The binder covers a patch of an NmrA family transcriptional regulator from Pseudomonadota, where helices bearing both hydrophobic and polar side chains lie beside loops, one of them rich in glycine. The binder is a nanobody, with three binding loops called CDR1, CDR2 and CDR3. All structures and binding outcomes here come from computation, not measurement.

Target: MLEAMGFGATILRPTYFIDNEAMVKDVVLEHGVYPMPIGSKGVAMVSTRDIAEVAAIQLIRRDTAPTKLPIETINVIGPDTLTGDSAAAIWADVLDRPVVYGGGDPAGFEQNMATFLPRWTAYEMRLMAERYVSDGMIPETGDIERLTAMLGRPLHSYREFVAELVSN

Starting nanobody: DVQLVESGGGLVQPGGSLRLSCAASGDISSFYIMGWYRQAPGKQRELVATIVNDGNKNYADSVKGRFTISRDNAKNTVYLQMNSLRPEDTAVYYCNAYQYVGLFRSRNYWGQGTLVTVSS

Backbone model:
Amino acid sequence: MLEAMGFGATILRPTYFIDNEAMVKDVVLEHGVYPMPIGSKGVAMVSTRDIAEVAAIQLIRRDTAPTKLPIETINVIGPDTLTGDSAAAIWADVLDRPVVYGGGDPAGFEQNMATFLPRWTAYEMRLMAERYVSDGMIPETGDIERLTAMLGRPLHSYREFVAELVSN
Amino acid sequence: DVQLVESGGGLVQPGGSLRLSCAASGDISSFYIMGWYRQAPGKQRELVATIVNDGNKNYADSVKGRFTISRDNAKNTVYLQMNSLRPEDTAVYYCNAYQYVGLFRSRNYWGQGTLVTVSS
């Protein structure tokens, strides 16, 4: 939608939103299990706050440019390349309690989602989870440096998100 | 509404075995995570084992290698095979089931518990 505002074409390619991780809070607190089927290859989860700031920067840059800027693509990723095990470890450290990775298969995740979502939506979520398990979602060389230079600050971390979430 | 009913508890000597069963009134394939917890007198409830609906299993360190969790979707039942039992395994064992009922909403079901006593 930002590109449709008529100021040129900056294509933002975000990864898994850290903010989706709010859905695991109750499972972690009650069961000591991190349930998201993200596998062991690594997912560079990104804060929606960082996505929003990058979007704003790009809108202003293109609005104020003296000439039309070329079409650009920016990968908007986060600073942590998280596995199920490393995400569980961050929860365990923040809570000072044991937390283990559930290790679930994307098909099992789809089955649960299908009980309250349209089946095609649950299927699409399964496909995304399968991508994380098989390939990961790892930063390309230079992605983090480009984003931190653009923002003028570090990216928001998974640990920061978890700490904020458990403090309400 | 889902009901979970544990069975199979009892008195057993150290080194013995028991098999706990948790029968569900609904289709267990709809639960994302099921598990066994235990509570000894005067202690907090603790995790024993979990099983995800794809069959992946996790165990507390204190039971690893001695206990096995399994599920049979056709029978809507989750099992805990407990081998090499020790007096410190004495507790009320609870079955639990967890499911998402919305992207940010969940339901958590508990059984009433079954007592396991390990003593000479």

Numbering runs sequentially along each chain, without antibody conventions. Each variant changes the parent sequence, meaning the best nanobody so far, and is compared with it.

## Variant 1: position 100

Q: In CDR3, Tyr100 packs against target Met23, Asn112, Met113 and Phe116, and hydrogen-bonds to Asn112 and the Met23 backbone. What does Tyr100→Thr do?

A: Predicted affinity decreases sharply, and no reliable pose emerges. Threonine keeps a hydroxyl but probably cannot fill the ring's space or reach Met23.

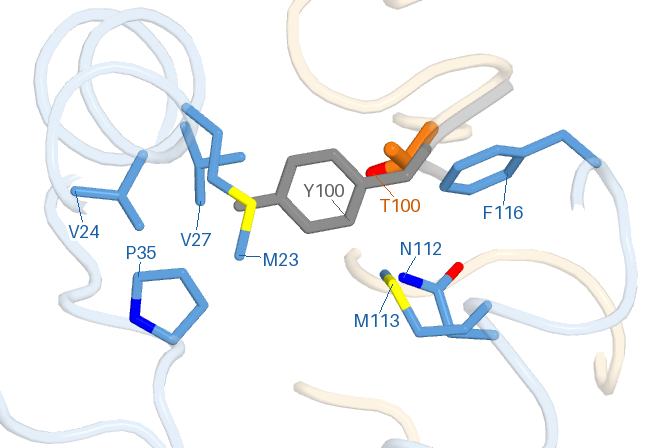
Tyr100→Thr near target Met23, Asn112, Met113 and Phe116, with the old side chain gray, the new one orange and target residues blue. Throughout, dashed lines are the polar contacts of just the one model drawn; the text goes by what most predictions agree on, which may be fewer bonds.

## Variant 2: positions 32 and 104

Q: CDR1's Tyr32 lies against target Pro35, Gly108, Phe109 and Asn112, hydrogen-bonding to the Pro35 backbone. CDR3's Phe104 covers target Ala22 and Met23. How do Tyr32→Arg and Phe104→Ile fare together?

A: The variant scores below the parent sequence, and its placement is uncertain. A charge beside Pro35 or the smaller side chain at 104 could be responsible.

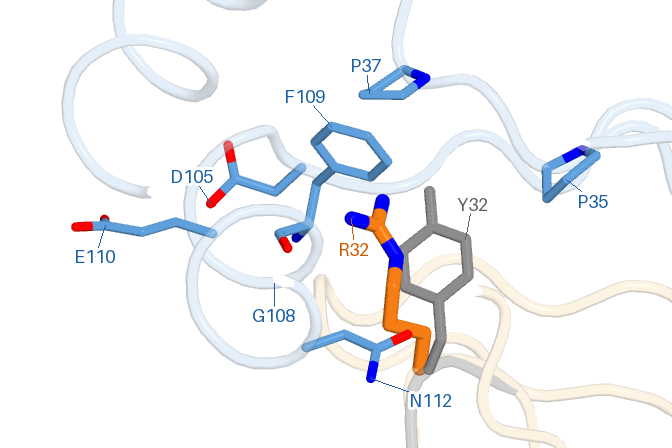
Tyr32→Arg, laid onto the earlier pose, near target Pro35, Gly108, Phe109 and Asn112.

## Variant 3: positions 32 and 58

Q: Tyr32 rests on target Pro35, while CDR2's Asn58 hydrogen-bonds to the backbone of target Tyr101 and Gly102. What follows from Tyr32→Gln with Asn58→Trp?

A: The pair comes out far behind in the prediction, without a dependable pose. Glutamine may be too polar, or tryptophan too bulky; their effects cannot be separated.

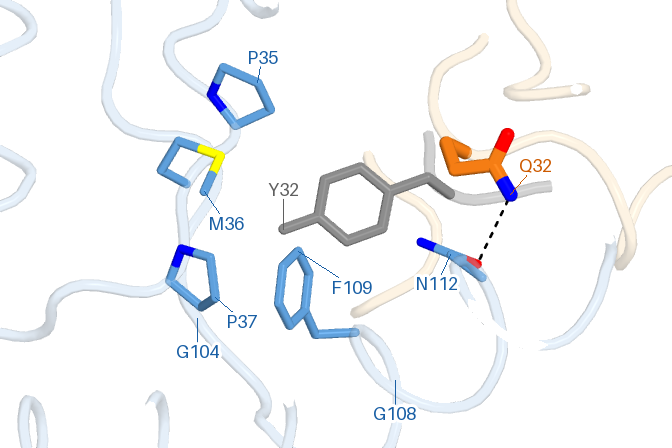
Tyr32→Gln beside target Pro35, Gly108, Phe109 and Asn112.

## Variant 4: position 58

Q: What happens when Asn58→Arg alone replaces the amide bonded to target Tyr101 and Gly102?

A: The change is predicted to impair binding, and the complex cannot be modelled confidently. A long, charged side chain may fit poorly along this loop.

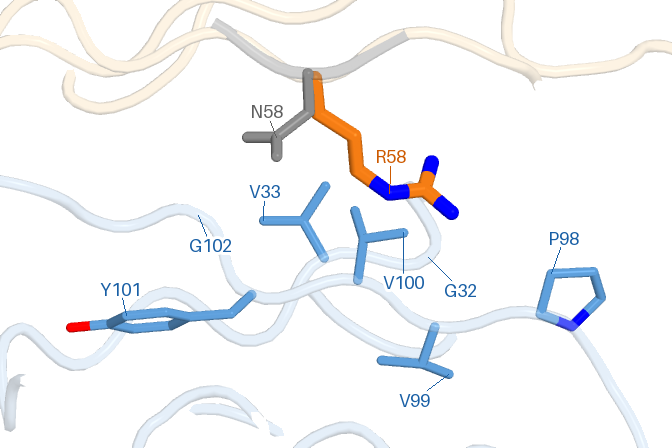
Asn58→Arg, laid onto the earlier pose, near target Val100, Tyr101 and Gly102.

## Variant 5: position 98

Q: CDR3's Tyr98 packs against target Val27 and His31. What is the effect of Tyr98→Phe, which removes its hydroxyl?

A: Predicted affinity increases, and this becomes the parent sequence. Phe98 still contacts Val27, though binder Asp54 and Asn56 lose hydrogen bonds to the target backbone. The hydroxyl had no evident bonding partner on the target, so a plain hydrophobic ring may suit the valine better.

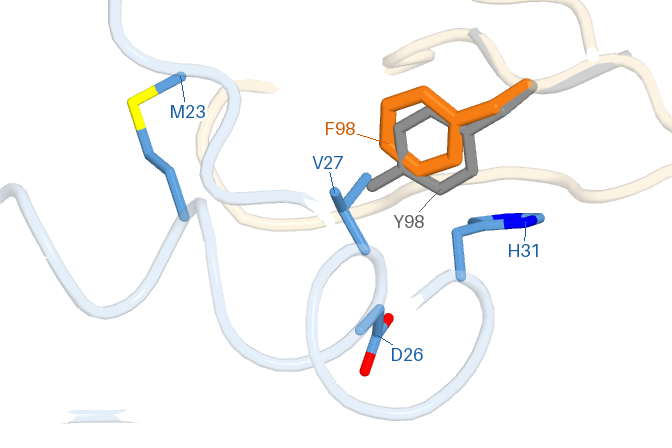
Tyr98→Phe beside target Val27 and His31.

## Variant 6: positions 58 and 106

Q: Asn58 bonds to the backbone of target Tyr101 and Gly102, and CDR3's Ser106 grazes target Asp26. How does Asn58→Gly with Ser106→Phe compare?

A: It scores far below the parent sequence and yields no trustworthy pose. Glycine may loosen the binder's backbone, or phenylalanine may crowd the acidic Asp26.

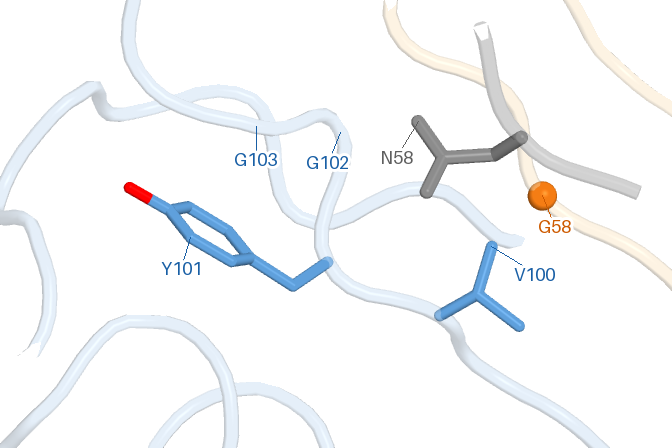
Asn58→Gly near target Val100, Tyr101, Gly102 and Gly103.

## Variant 7: positions 101 and 102

Q: The binder's Val101 and Gly102, in CDR3, only brush target Phe116. What do Val101→Ile and Gly102→Asn bring?

A: Together they are predicted to impair binding. Ile101 makes no lasting contact, and Asn102 still only brushes Phe116. Binder Leu103 gains packing on target Met23, but binder Tyr32 leaves target Gly108 and Phe109. Replacing glycine may reshape the loop, although neither change is tested alone.

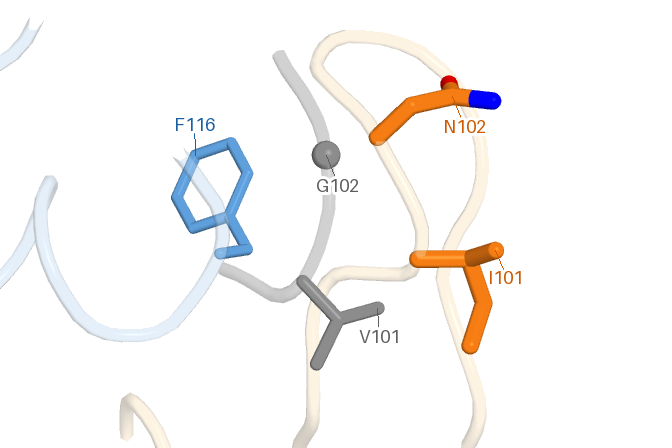
Val101→Ile and Gly102→Asn near target Phe116.

## Variant 8: positions 58 and 106

Q: With Asn58 bonded to target Tyr101 and Gly102, and Ser106 just reaching target Asp26, what comes of Asn58→His with Ser106→Thr?

A: The variant comes out ahead in the prediction, and both changes carry forward. His58 gives up the hydrogen bonds and lightly touches target Val100 and Tyr101, while Thr106 skims target Asp26 and Val27. These faint contacts do not explain the gain, but the asparagine's bonds appear dispensable.

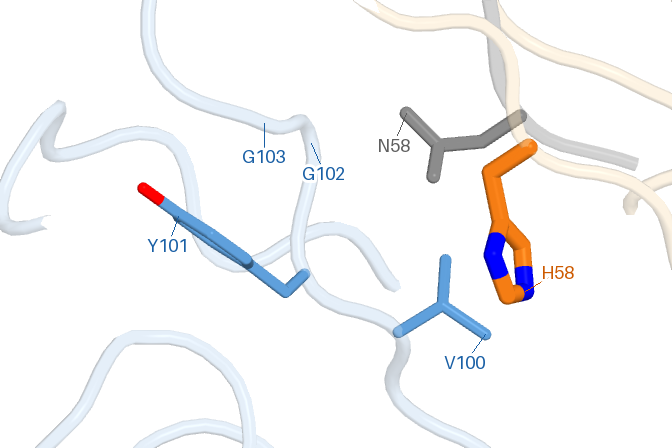
Asn58→His beside target Val100, Tyr101 and Gly102.

## Variant 9: position 30

Q: CDR1's Ser30 makes glancing contact with target Asn112. How does Ser30→Tyr fare?

A: Predicted affinity decreases. Tyr30 finds no steady partner, and its neighbours lose packing: Tyr32 with target Gly108 and Phe109, and Ile33 with target Pro35. The large ring may unsettle CDR1.

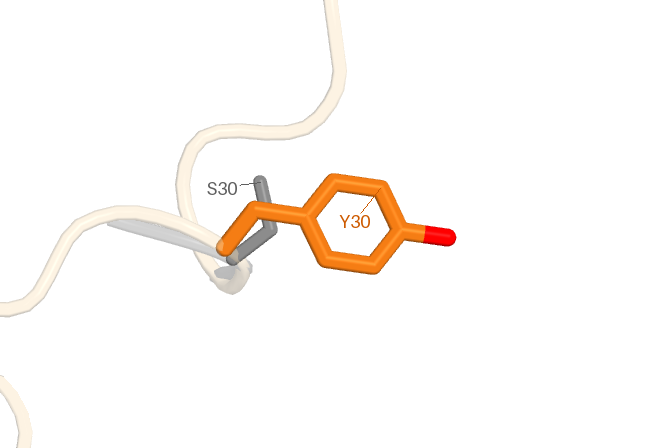
Ser30→Tyr, with the old binder laid onto the new pose and no target residue close enough to draw.

## Variant 10: position 100

Q: Tyr100 now sits among target Met23, Val27, Met113 and Phe116, keeping its hydrogen bonds. What does Tyr100→Arg do?

A: It is predicted to impair binding severely, leaving the pose unresolved. Arginine has reach, but probably substitutes poorly for an aromatic ring among these hydrophobic residues.

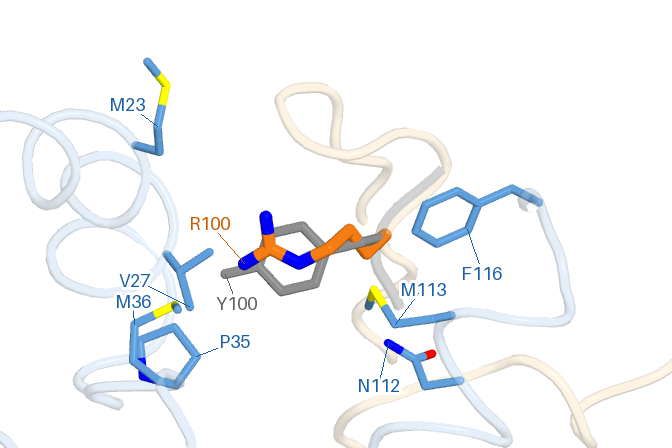
Tyr100→Arg among target Met23, Val27, Met113 and Phe116.

## Variant 11: position 100

Q: How does Tyr100→Ile compare in that same cluster of target Met23, Val27, Met113 and Phe116?

A: The variant scores far below the parent sequence, with no convincing pose. Hydrophobicity alone seems insufficient: isoleucine lacks both the flat ring and the hydroxyl that can reach the Met23 backbone.

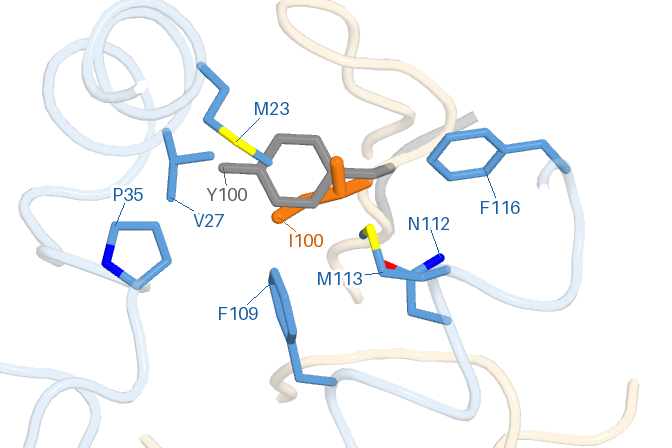
Tyr100→Ile, laid onto the earlier pose, among target Met23, Val27, Met113 and Phe116.

## Variant 12: position 29

Q: CDR1's Ser29 scarcely contacts target Gln111. What follows from Ser29→Asn?

A: The change is predicted to improve binding and joins the parent sequence. Asn29 hydrogen-bonds to Gln111 through its own backbone, so the new side chain may help indirectly by favoring a suitable loop shape.

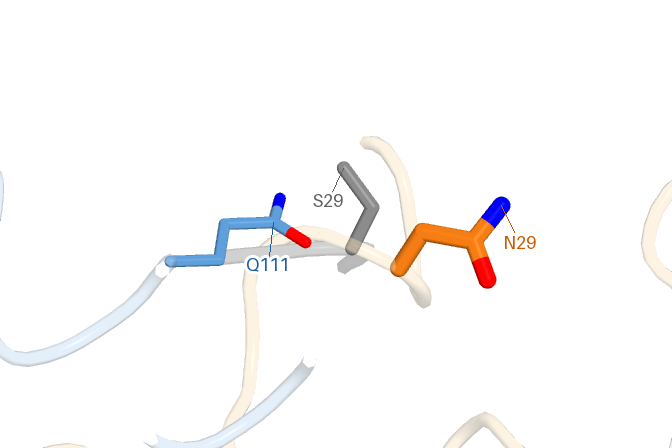
Ser29→Asn beside target Gln111.

## Variant 13: positions 32 and 33

Q: Tyr32 contacts target Pro35, Gly108, Phe109 and Asn112, and neighbouring Ile33 also leans on Pro35. What happens with Tyr32→Lys and Ile33→Gln?

A: The pair comes out behind in the prediction. The binder shifts, with Lys32 bonding to the backbone of target Gly102 and Gln33 only grazing target His31 and Val33. Neither packs against Pro35, suggesting that polar groups poorly replace this hydrophobic cover.

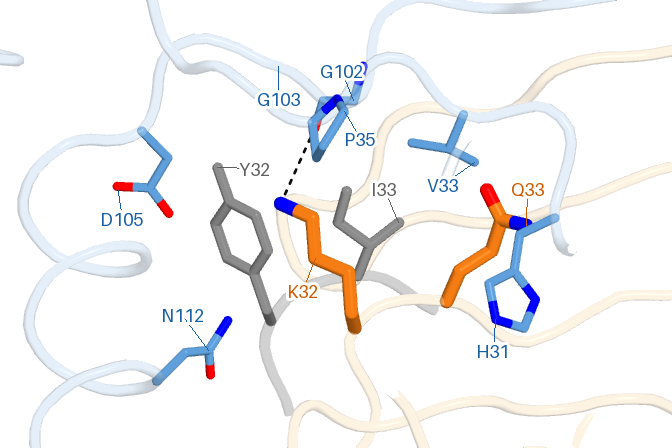
Tyr32→Lys and Ile33→Gln near target His31, Val33, Pro35 and Gly102.

## Variant 14: position 32

Q: Tyr32 both packs against target Pro35 and bonds to its backbone. What is the effect of Tyr32→Met?

A: This variant scores above the parent sequence and replaces it. Met32 keeps only the Pro35 packing, and the pose moves. Binder Ile33 now packs against target His31 and Val33, and binder Val52 also reaches Val33. Binder Asn29 loses its bond to target Gln111, and framework Tyr37 loses target His31. A flexible, uncharged, hydrophobic side chain may let its neighbours settle closer.

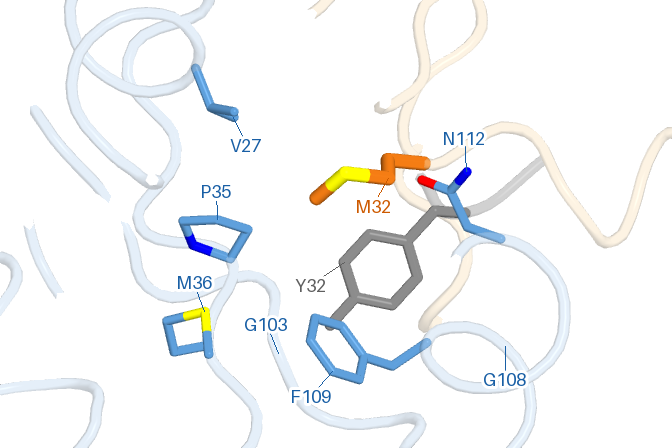
Tyr32→Met near target Pro35, Gly108, Phe109 and Asn112.

## Variant 15: positions 32 and 54

Q: Met32 rests on target Pro35. CDR2's Asp54 lies against target Gly102, Gly104 and Asp105, bonding to the backbone of target Gly103 and Gly104. How do Met32→Tyr and Asp54→Asn fare?

A: Predicted affinity decreases greatly. Tyr32 regains its Pro35 hydrogen bond, but Asn54 bonds to target Gly102 in place of Gly103 and Gly104, and binder Val52 loses its packing. The carboxylate may suit this glycine-rich backbone despite nearby Asp105, though undoing the helpful methionine confounds that reading.

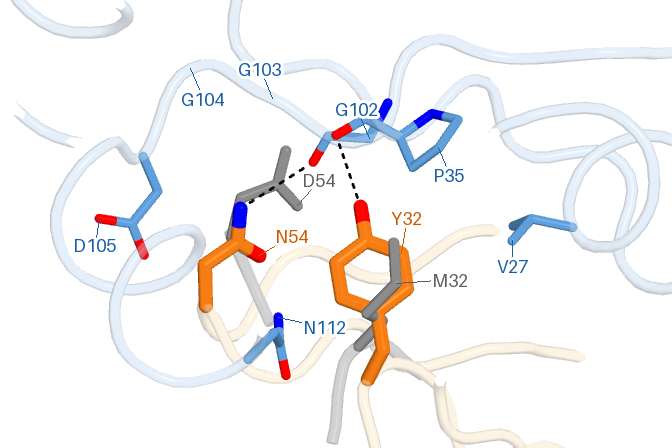
Met32→Tyr and Asp54→Asn near target Pro35 and the loop from Gly102 to Asp105.

## Variant 16: position 58

Q: His58 now has no persistent contact with the target. What does His58→Arg do?

A: It comes out behind in the prediction. Arg58 bonds to the backbone of target His31, but binder Val52 leaves target Val33 and binder Asp54 loses its bond to target Gly104. The long side chain may pull CDR2 out of position, consistent with arginine's earlier showing here.

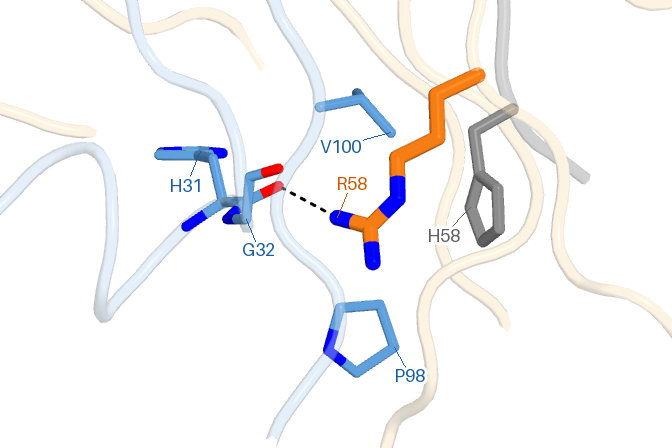
His58→Arg near target His31, Gly32, Pro98 and Val100.

## Variant 17: position 30

Q: Ser30 now lightly touches target Gln111, Asn112 and Thr115. What comes of Ser30→Leu?

A: The variant scores far below the parent sequence. Leu30 packs against Gln111 and Thr115, while binder Tyr100 loses packing with target Asn112. Bulk at this polar edge may disturb a more valuable contact, though that hardly explains so large a drop.

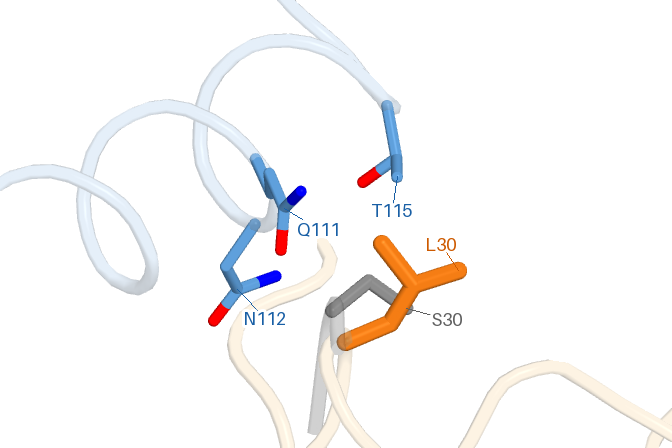
Ser30→Leu beside target Gln111, Asn112 and Thr115.

## Variant 18: position 30

Q: At the same light contact with target Gln111, Asn112 and Thr115, how does Ser30→Thr compare?

A: Predicted affinity is essentially unchanged, so serine stays. Thr30 packs against Thr115, and is probably tolerated because it remains small and polar.

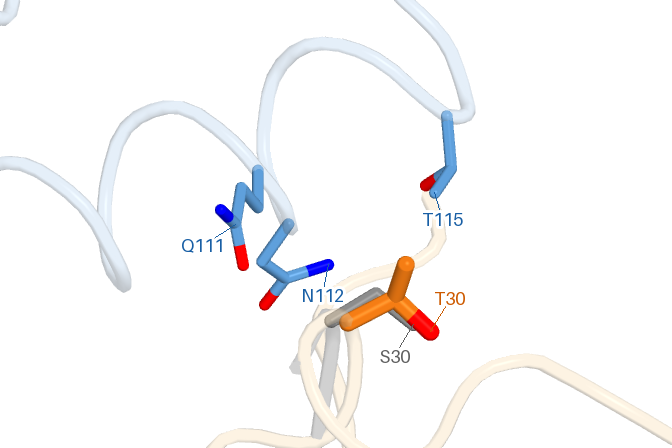
Ser30→Thr beside target Gln111, Asn112 and Thr115.

## The resulting nanobody

Variant 14 is the best overall, carrying Ser29→Asn, Tyr32→Met, Asn58→His, Tyr98→Phe and Ser106→Thr. It comes out far ahead of the starting nanobody in the prediction, and its interface is modelled with confidence.

Final sequence: DVQLVESGGGLVQPGGSLRLSCAASGDINSFMIMGWYRQAPGKQRELVATIVNDGNKHYADSVKGRFTISRDNAKNTVYLQMNSLRPEDTAVYYCNAFQYVGLFRTRNYWGQGTLVTVSS

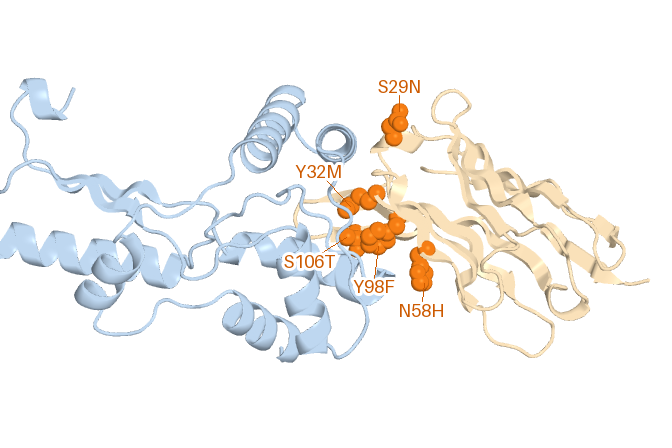
The final complex, with the target pale blue, the binder pale orange and side chains that differ from the start as orange spheres.

## What this target wants

The predictions favor tyrosine at binder position 100, filling the space among target Met23, Val27, Met113 and Phe116 while bonding to the Met23 backbone and Asn112. Around it, they favor phenylalanine at 98 against target Val27 and His31. Binder Leu103 and Phe104 extend this hydrophobic cover to target Phe116, Ala22 and Met23, and binder Asn108 bonds to target Glu30, though these are not tested individually.

On the target's loops, the predictions favor methionine at binder position 32 against Pro35, with binder Ile33 and Val52 covering target Val33. The best model also has binder Asp54 and Asn56 bonding to the backbone of the target's Tyr101 to Gly104 stretch. At the binder's margins, asparagine is favored at 29, serine or threonine at 30, and histidine at 58 together with threonine at 106.

The predictions disfavor threonine, arginine or isoleucine at 100, bulky residues at 30 and arginine at 58. Arginine, lysine and glutamine at 32 also look unpromising, although each appears only alongside another change. An added contact can coincide with weaker predicted binding, so judge each change by what happens across the whole interface.